# A nanobody against Hemicentin-2

The target is Hemicentin-2 from Caerostris darwini: MHFSVAVLSEIFLEAMVDTSAKMPCSVLQKTDDNVEFIFWYKNDGVNALYTLDARSRPLGEASHVRNETYGDRVKFYVTATQPYLQLDSLRADDSGAYFCRVDYQWSATELTKVNLIVIGKFFM

The starting nanobody, numbered sequentially along its chain: QVQLVESGGGLVQAGGSLRLSCAASRRTDLISEMAWFRQAPGKEREFVAKIRLSDGATTYGDSVKGRFTISRDNAEYLVYLQMDSLKPEDTAVYYCAARDRPVIDPRIPTPKYWGQGTQVTVSS

Predicted complex (target, then binder):
Amino acid sequence: MHFSVAVLSEIFLEAMVDTSAKMPCSVLQKTDDNVEFIFWYKNDGVNALYTLDARSRPLGEASHVRNETYGDRVKFYVTATQPYLQLDSLRADDSGAYFCRVDYQWSATELTKVNLIVIGKFFM
Amino acid sequence: QVQLVESGGGLVQAGGSLRLSCAASRRTDLISEMAWFRQAPGKEREFVAKIRLSDGATTYGDSVKGRFTISRDNAEYLVYLQMDSLKPEDTAVYYCAARDRPVIDPRIPTPKYWGQGTQVTVSS
Repeated sequence: MHFSVAVLSEIFLEAMVDTSAKMPCSVLQKTDDNVEFIFWYKNDGVNALYTLDARSRPLGEASHVRNETYGDRVKFYVTATQPYLQLDSLRADDSGAYFCRVDYQWSATELTKVNLIVIGKFFM
Repeated sequence: QVQLVESGGGLVQAGGSLRLSCAASRRTDLISEMAWFRQAPGKEREFVAKIRLSDGATTYGDSVKGRFTISRDNAEYLVYLQMDSLKPEDTAVYYCAARDRPVIDPRIPTPKYWGQGTQVTVSS
């Protein structure tokens, strides 16, 4: 995946195996502009794990498309005060760098990086 | 690689008129919308007008509605902004912008292009 934009924020999260993580995405209100797409990527993956399509509609009415690998484990809460991607039933291999890319109609694309570390239950 | 060049800026008395032009440095069938923005010193960039090239649909900012008209030449990538009934508060640098239609792969951000701006000064 080629990104020609700067990372606007970088966040570090830890979460326990078998719980959930809420990974925030900076979606800024911009005067006289609109969100077109929001994509989530993991590490250097070329395919988005989540796509929100808000072209020609309010953000709360956007189309949501999830990667089949994640299925029902992933949901993006875009209308929350702080938008976030929730990843449920965490596994150790969910650890990684997650990127939220926000494409606007006129403004430059913005990127939020979330470093997720999933902590295992080694002595259960 | 599209470069936009604005022209027609200058000094004009309040109540007067001015016509701005925006030309792309090369022809492309990919441009889907063209727009004008403006920025006065110490203020955020403000949307002025846009035109969708497929059907000529226009949209105007509230502060210029009824006074400004965006138009284009027939099937050309040349866009005009006719500014009538000018006020001192219209003083700003005016920027032309263009955006392509989305590429087939939505993971690639829609290309956007901005001009260097042309100064418009409205004296009382």

All structures and binding effects here are model predictions, and experiments might show otherwise.

## Around target Trp106

Q: Where does the Arg99→Tyr mutant land relative to the starting baseline?

A: Far below it, in the predictions. In the binder's CDR3, Arg99 forms a salt bridge with target Glu36, hydrogen-bonds to the Gln105 backbone and lies against Gln105 and Trp106. The mutant has no reliable pose, plausibly because neutral tyrosine cannot replace that charge pairing.

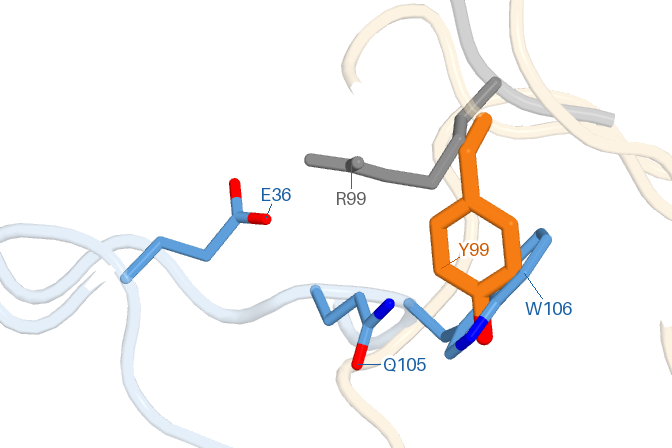
Arg99→Tyr with target Glu36, Gln105 and Trp106, showing the old side chain in gray, the new in orange and the target in blue. Dashes in these pictures mark polar contacts in a single prediction; a bond that most other predictions lack is treated as absent in the text.

Q: Does Ala35→Leu tend to improve or spoil binding?

A: It is predicted to spoil it badly. Binder Ala35, in CDR1, rests against target Trp106. With leucine, no dependable complex emerges, suggesting too little room for a larger side chain.

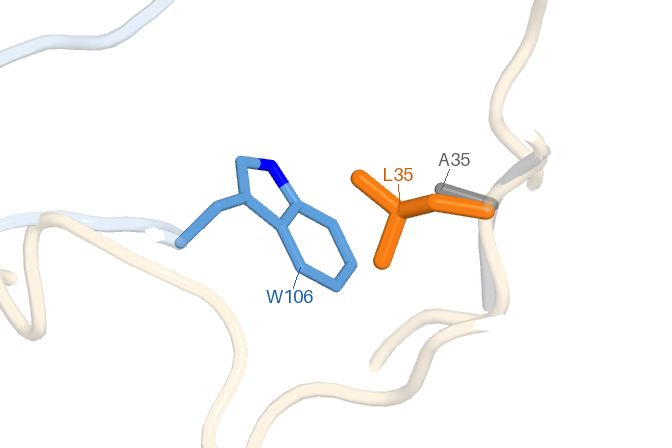
Ala35→Leu beside target Trp106.

## CDR3 along the target's strands and loops

Q: What would you expect from Pro109→Ala?

A: Expect stronger binding, so this mutant becomes the baseline. Binder Pro109 sits against target Arg101 and Asp103, while alanine only grazes these and Thr109. Binder Pro102 gains contacts with target Glu36, Phe37 and Arg55, although binder Pro106 leaves target Phe37 and binder Arg107 loses a backbone hydrogen bond. Removing the rigid proline may let the loop settle differently.

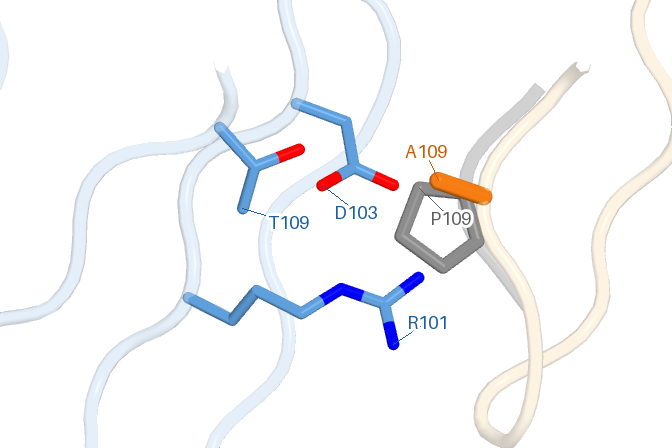
Pro109→Ala with target Arg101, Asp103 and Thr109.

Q: Any binding benefit from Ala98→Leu?

A: None: it is a predicted liability. Either residue at this CDR3 position only brushes target Trp106. Binder Arg107 regains its backbone hydrogen bond to target Arg101, but binder Pro102 loses its new contacts, so the bulk may act indirectly by shifting the loop.

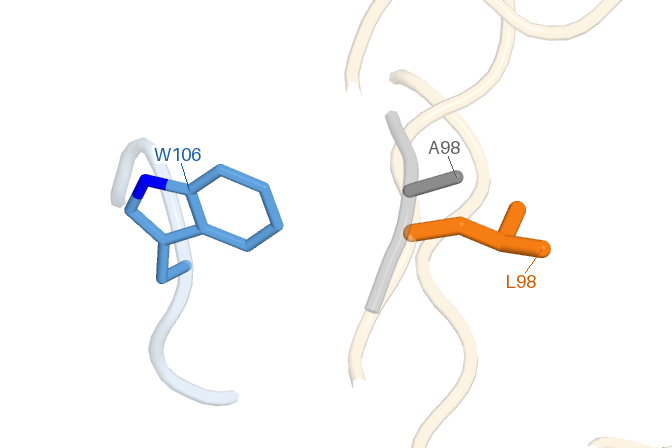
Ala98→Leu near target Trp106.

Q: How do Pro102→Arg and Asp105→Asn together alter the interaction?

A: The modelled interaction is greatly diminished. In the baseline, binder Pro102 meets target Glu36, Phe37 and Arg55, and binder Asp105 makes a backbone hydrogen bond to target Arg101. The mutant finds no convincing pose. Added positive charge near these target arginines could be unfavorable, but neither change is tested alone.

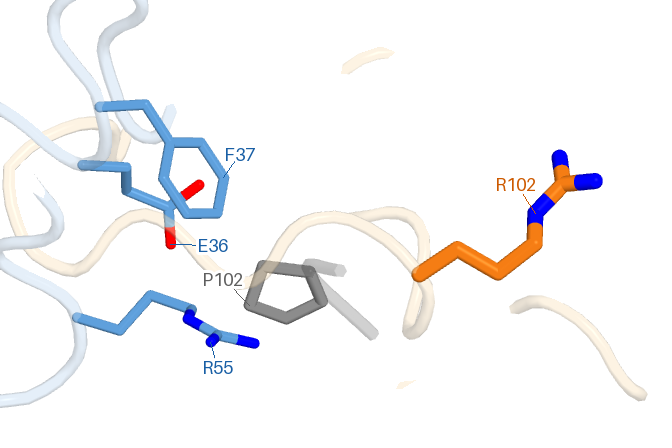
Pro102→Arg with target Glu36, Phe37 and Arg55.

Q: Where does the mutant with Arg99→Val and Ala109→Glu land relative to the baseline?

A: Far below it, by prediction, and without a trustworthy pose. Valine cannot form binder Arg99's salt bridge to target Glu36, while glutamate puts a charge where alanine skims target Arg101, Asp103 and Thr109. Losing the arginine might suffice, leaving glutamate's effect unknown.

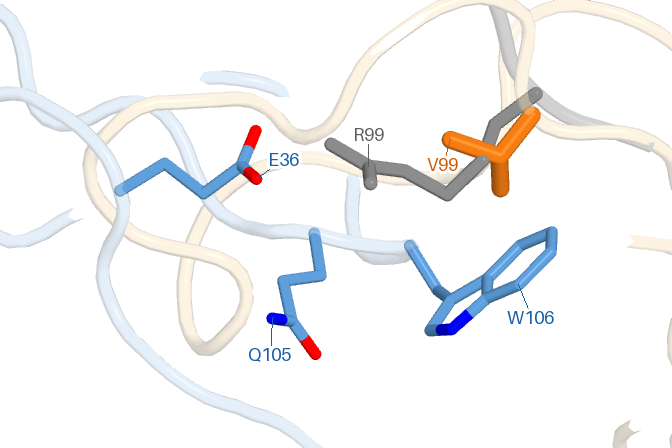
Arg99→Val with target Glu36, Gln105 and Trp106.

Q: Does combining Arg99→Asn and Pro106→Asp tend to improve or spoil binding?

A: It spoils predicted binding severely, and no pose is reliable. Asparagine lacks the reach and charge of binder Arg99. Aspartate brings charge to where binder Pro106 nestles against target Phe39 and Tyr41, with backbone hydrogen bonds to Tyr41 and Arg101. Either change could be responsible.

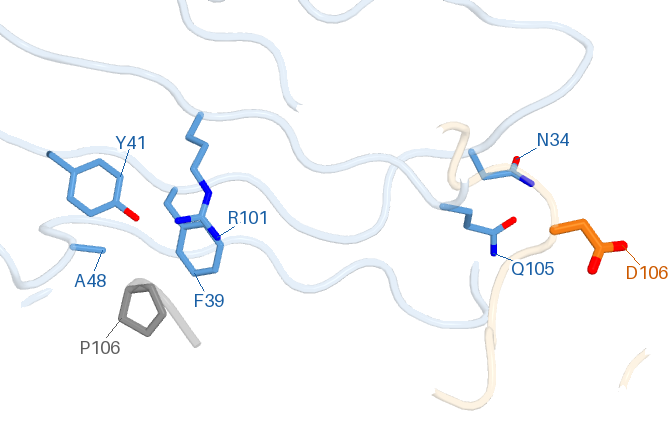
Pro106→Asp with target residues including Phe39, Tyr41 and Arg101.

Q: What would you expect from Pro102→Ala with Pro111→Lys?

A: Expect stronger binding, and both changes enter the baseline. Alanine keeps the contact with target Phe37 but gives up Glu36 and Arg55. Neither residue at binder position 111 touches the target steadily. Binder Pro106 and Arg107 gain packing against target Ala48 and Val46, respectively, while binder Asp105 loses its backbone hydrogen bond. CDR3 may fit better with fewer prolines, but neither change can be credited alone.

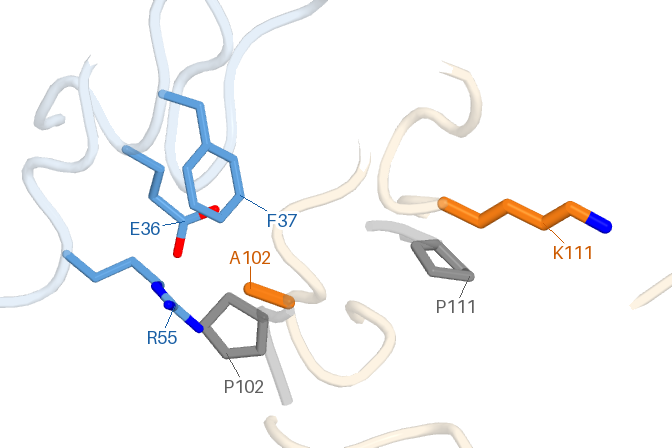
Pro102→Ala and Pro111→Lys, shown with target Glu36, Phe37 and Arg55.

Q: Any binding benefit from Ala109→Ile?

A: Yes, a large predicted benefit, making this the baseline. Alanine scarcely reaches target Phe3 and Arg101, whereas isoleucine settles against target Thr109. Binder Ile104 also gains contact with target Arg55. The larger nonpolar side chain probably fills space that alanine leaves open.

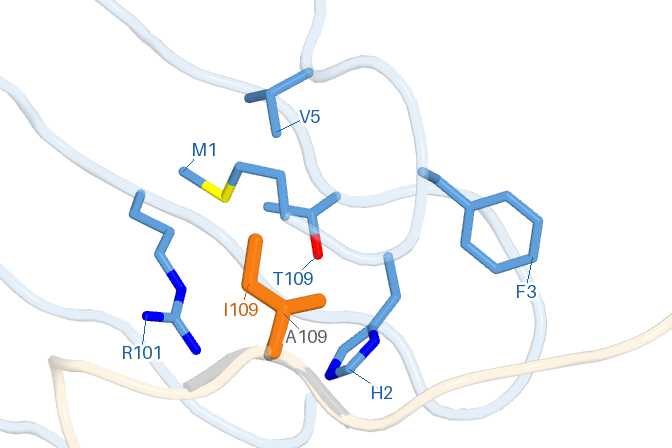
Ala109→Ile with target residues including Phe3, Arg101 and Thr109.

Q: How does Pro106→Asn alter the interaction?

A: The computed interaction is sharply diminished. Binder Pro106 fits against target Phe39, Tyr41 and Ala48, with backbone hydrogen bonds to Tyr41 and Arg101. The mutant has no credible pose. Proline's rigid, nonpolar ring likely suits this aromatic patch and positions the backbone, which also fits the earlier aspartate result.

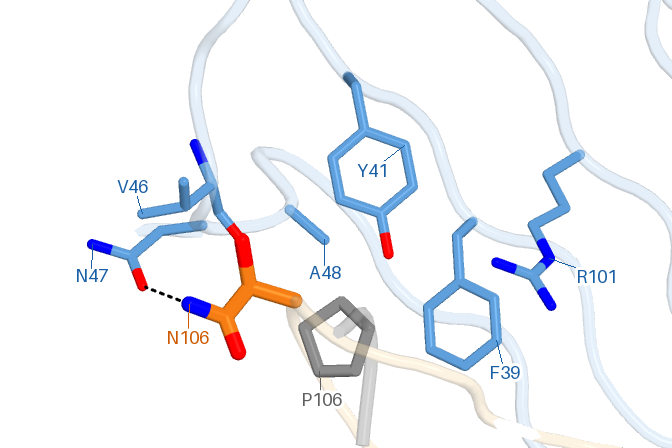
Pro106→Asn with target residues including Phe39, Tyr41, Ala48 and Arg101.

## Target Trp106 and Thr109

Q: Where does the Ala97→Asp mutant land relative to the baseline?

A: Far below it in the model, with no dependable pose. Binder Ala97, at the base of CDR3, lies against target Trp106. Burying a carboxylate beside that aromatic ring is probably costly.

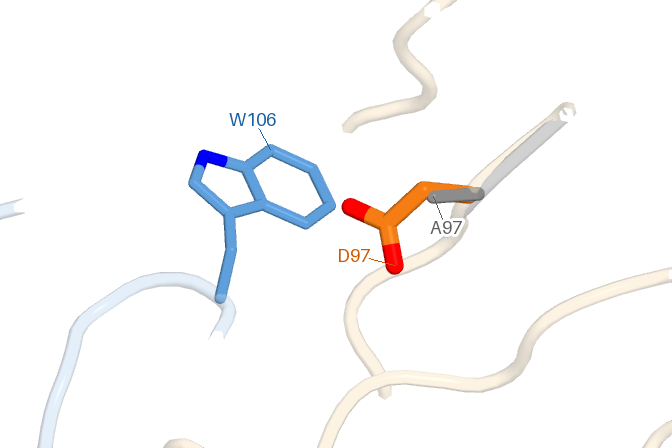
Ala97→Asp beside target Trp106.

Q: Does Ile109→Tyr tend to improve or spoil binding?

A: It seems to do neither in the predictions, so isoleucine stays. Tyrosine keeps the contact with target Thr109 and adds Val5 and Arg101. The site apparently has room for a ring, but touching more residues brings no clear gain.

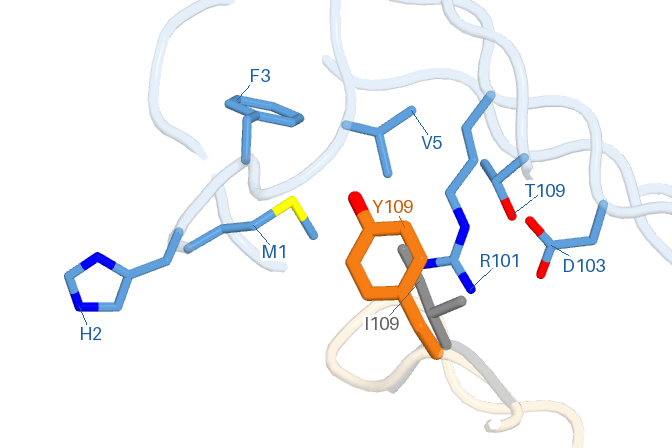
Ile109→Tyr with target residues including Val5, Arg101 and Thr109.

Q: What would you expect from Glu33→Asp?

A: Expect roughly unchanged binding, and the baseline stands. Both acidic residues at this CDR1 position lie against target Trp106, which binder Lys50 also reaches in the mutant. Side-chain length seems to matter little between these two.

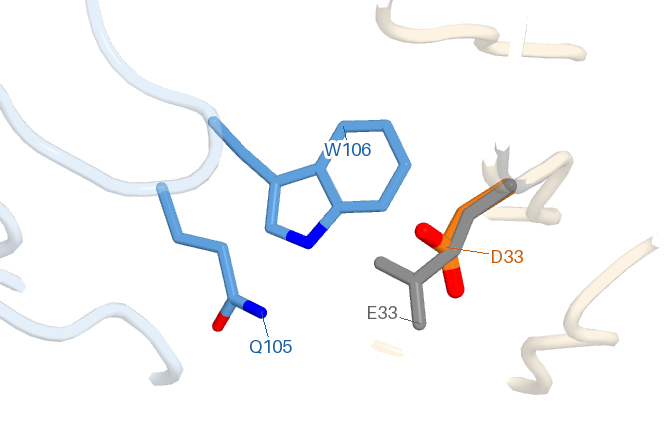
Glu33→Asp with target Gln105 and Trp106.

## Around target Phe37 and Phe39

Q: Any binding benefit from Ile104→Pro?

A: No predicted benefit or harm, so the change is not kept. Binder Ile104, in CDR3, covers target Phe37, Phe39, Thr51, Asp53 and Arg55. Proline retains only Phe37 and Arg55, and binder Ile109 loses target Thr109. Possibly compensating, binder Ala102 gains a backbone hydrogen bond to target Arg55, and binder Pro106 reaches target Asn47.

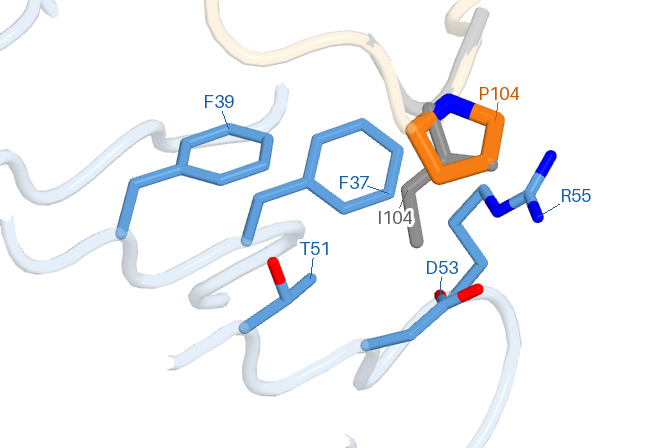
Ile104→Pro with target Phe37, Phe39, Thr51, Asp53 and Arg55.

Q: How does Ile104→Tyr alter the interaction?

A: The predicted interaction is diminished, and the baseline holds. Tyrosine keeps target Phe37 and Thr51 but loses Phe39, Asp53 and Arg55. Since proline also sheds contacts without penalty, the likelier problem is the bulky ring's fit.

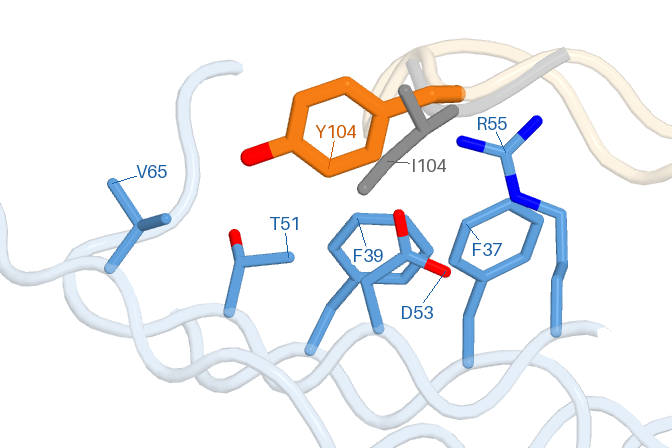
Ile104→Tyr with target residues including Phe37, Phe39 and Thr51.

## What the target wants

The best design carries Pro102→Ala, Pro109→Ile and Pro111→Lys. It has a confidently modelled interface and is predicted to bind far better than the start.

Its sequence: QVQLVESGGGLVQAGGSLRLSCAASRRTDLISEMAWFRQAPGKEREFVAKIRLSDGATTYGDSVKGRFTISRDNAEYLVYLQMDSLKPEDTAVYYCAARDRAVIDPRIITKKYWGQGTQVTVSS

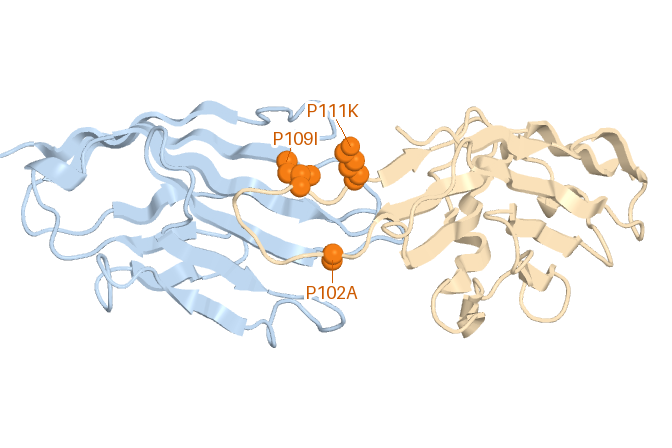
The final complex, with the target pale blue, the binder pale orange and side chains that differ from the start as orange spheres.

The predictions favor enclosing target Trp106 with binder Glu33, Ala35, Phe37, Ala97, Arg99, Lys112 and Trp114. Here they prefer alanine at 35, 97 and 98, either acidic residue at 33, and arginine at 99 to pair with target Glu36. Binder framework residues Glu44, Arg45 and Phe47 also engage the target's Thr31–Asp33 loop, though no mutant tests them.

Along the target's strands, they favor binder Pro106 against Phe39 and Tyr41, compact nonpolar isoleucine or proline at binder position 104, and isoleucine or tyrosine at binder position 109 against target Thr109. Binder Ala102 and Lys111 are supported only as a pair.

On the binder, the predictions disfavor replacing Arg99 or Pro106, adding bulk at 35, 98 or 104, placing a negative charge at 97, and combining Arg102 with Asn105.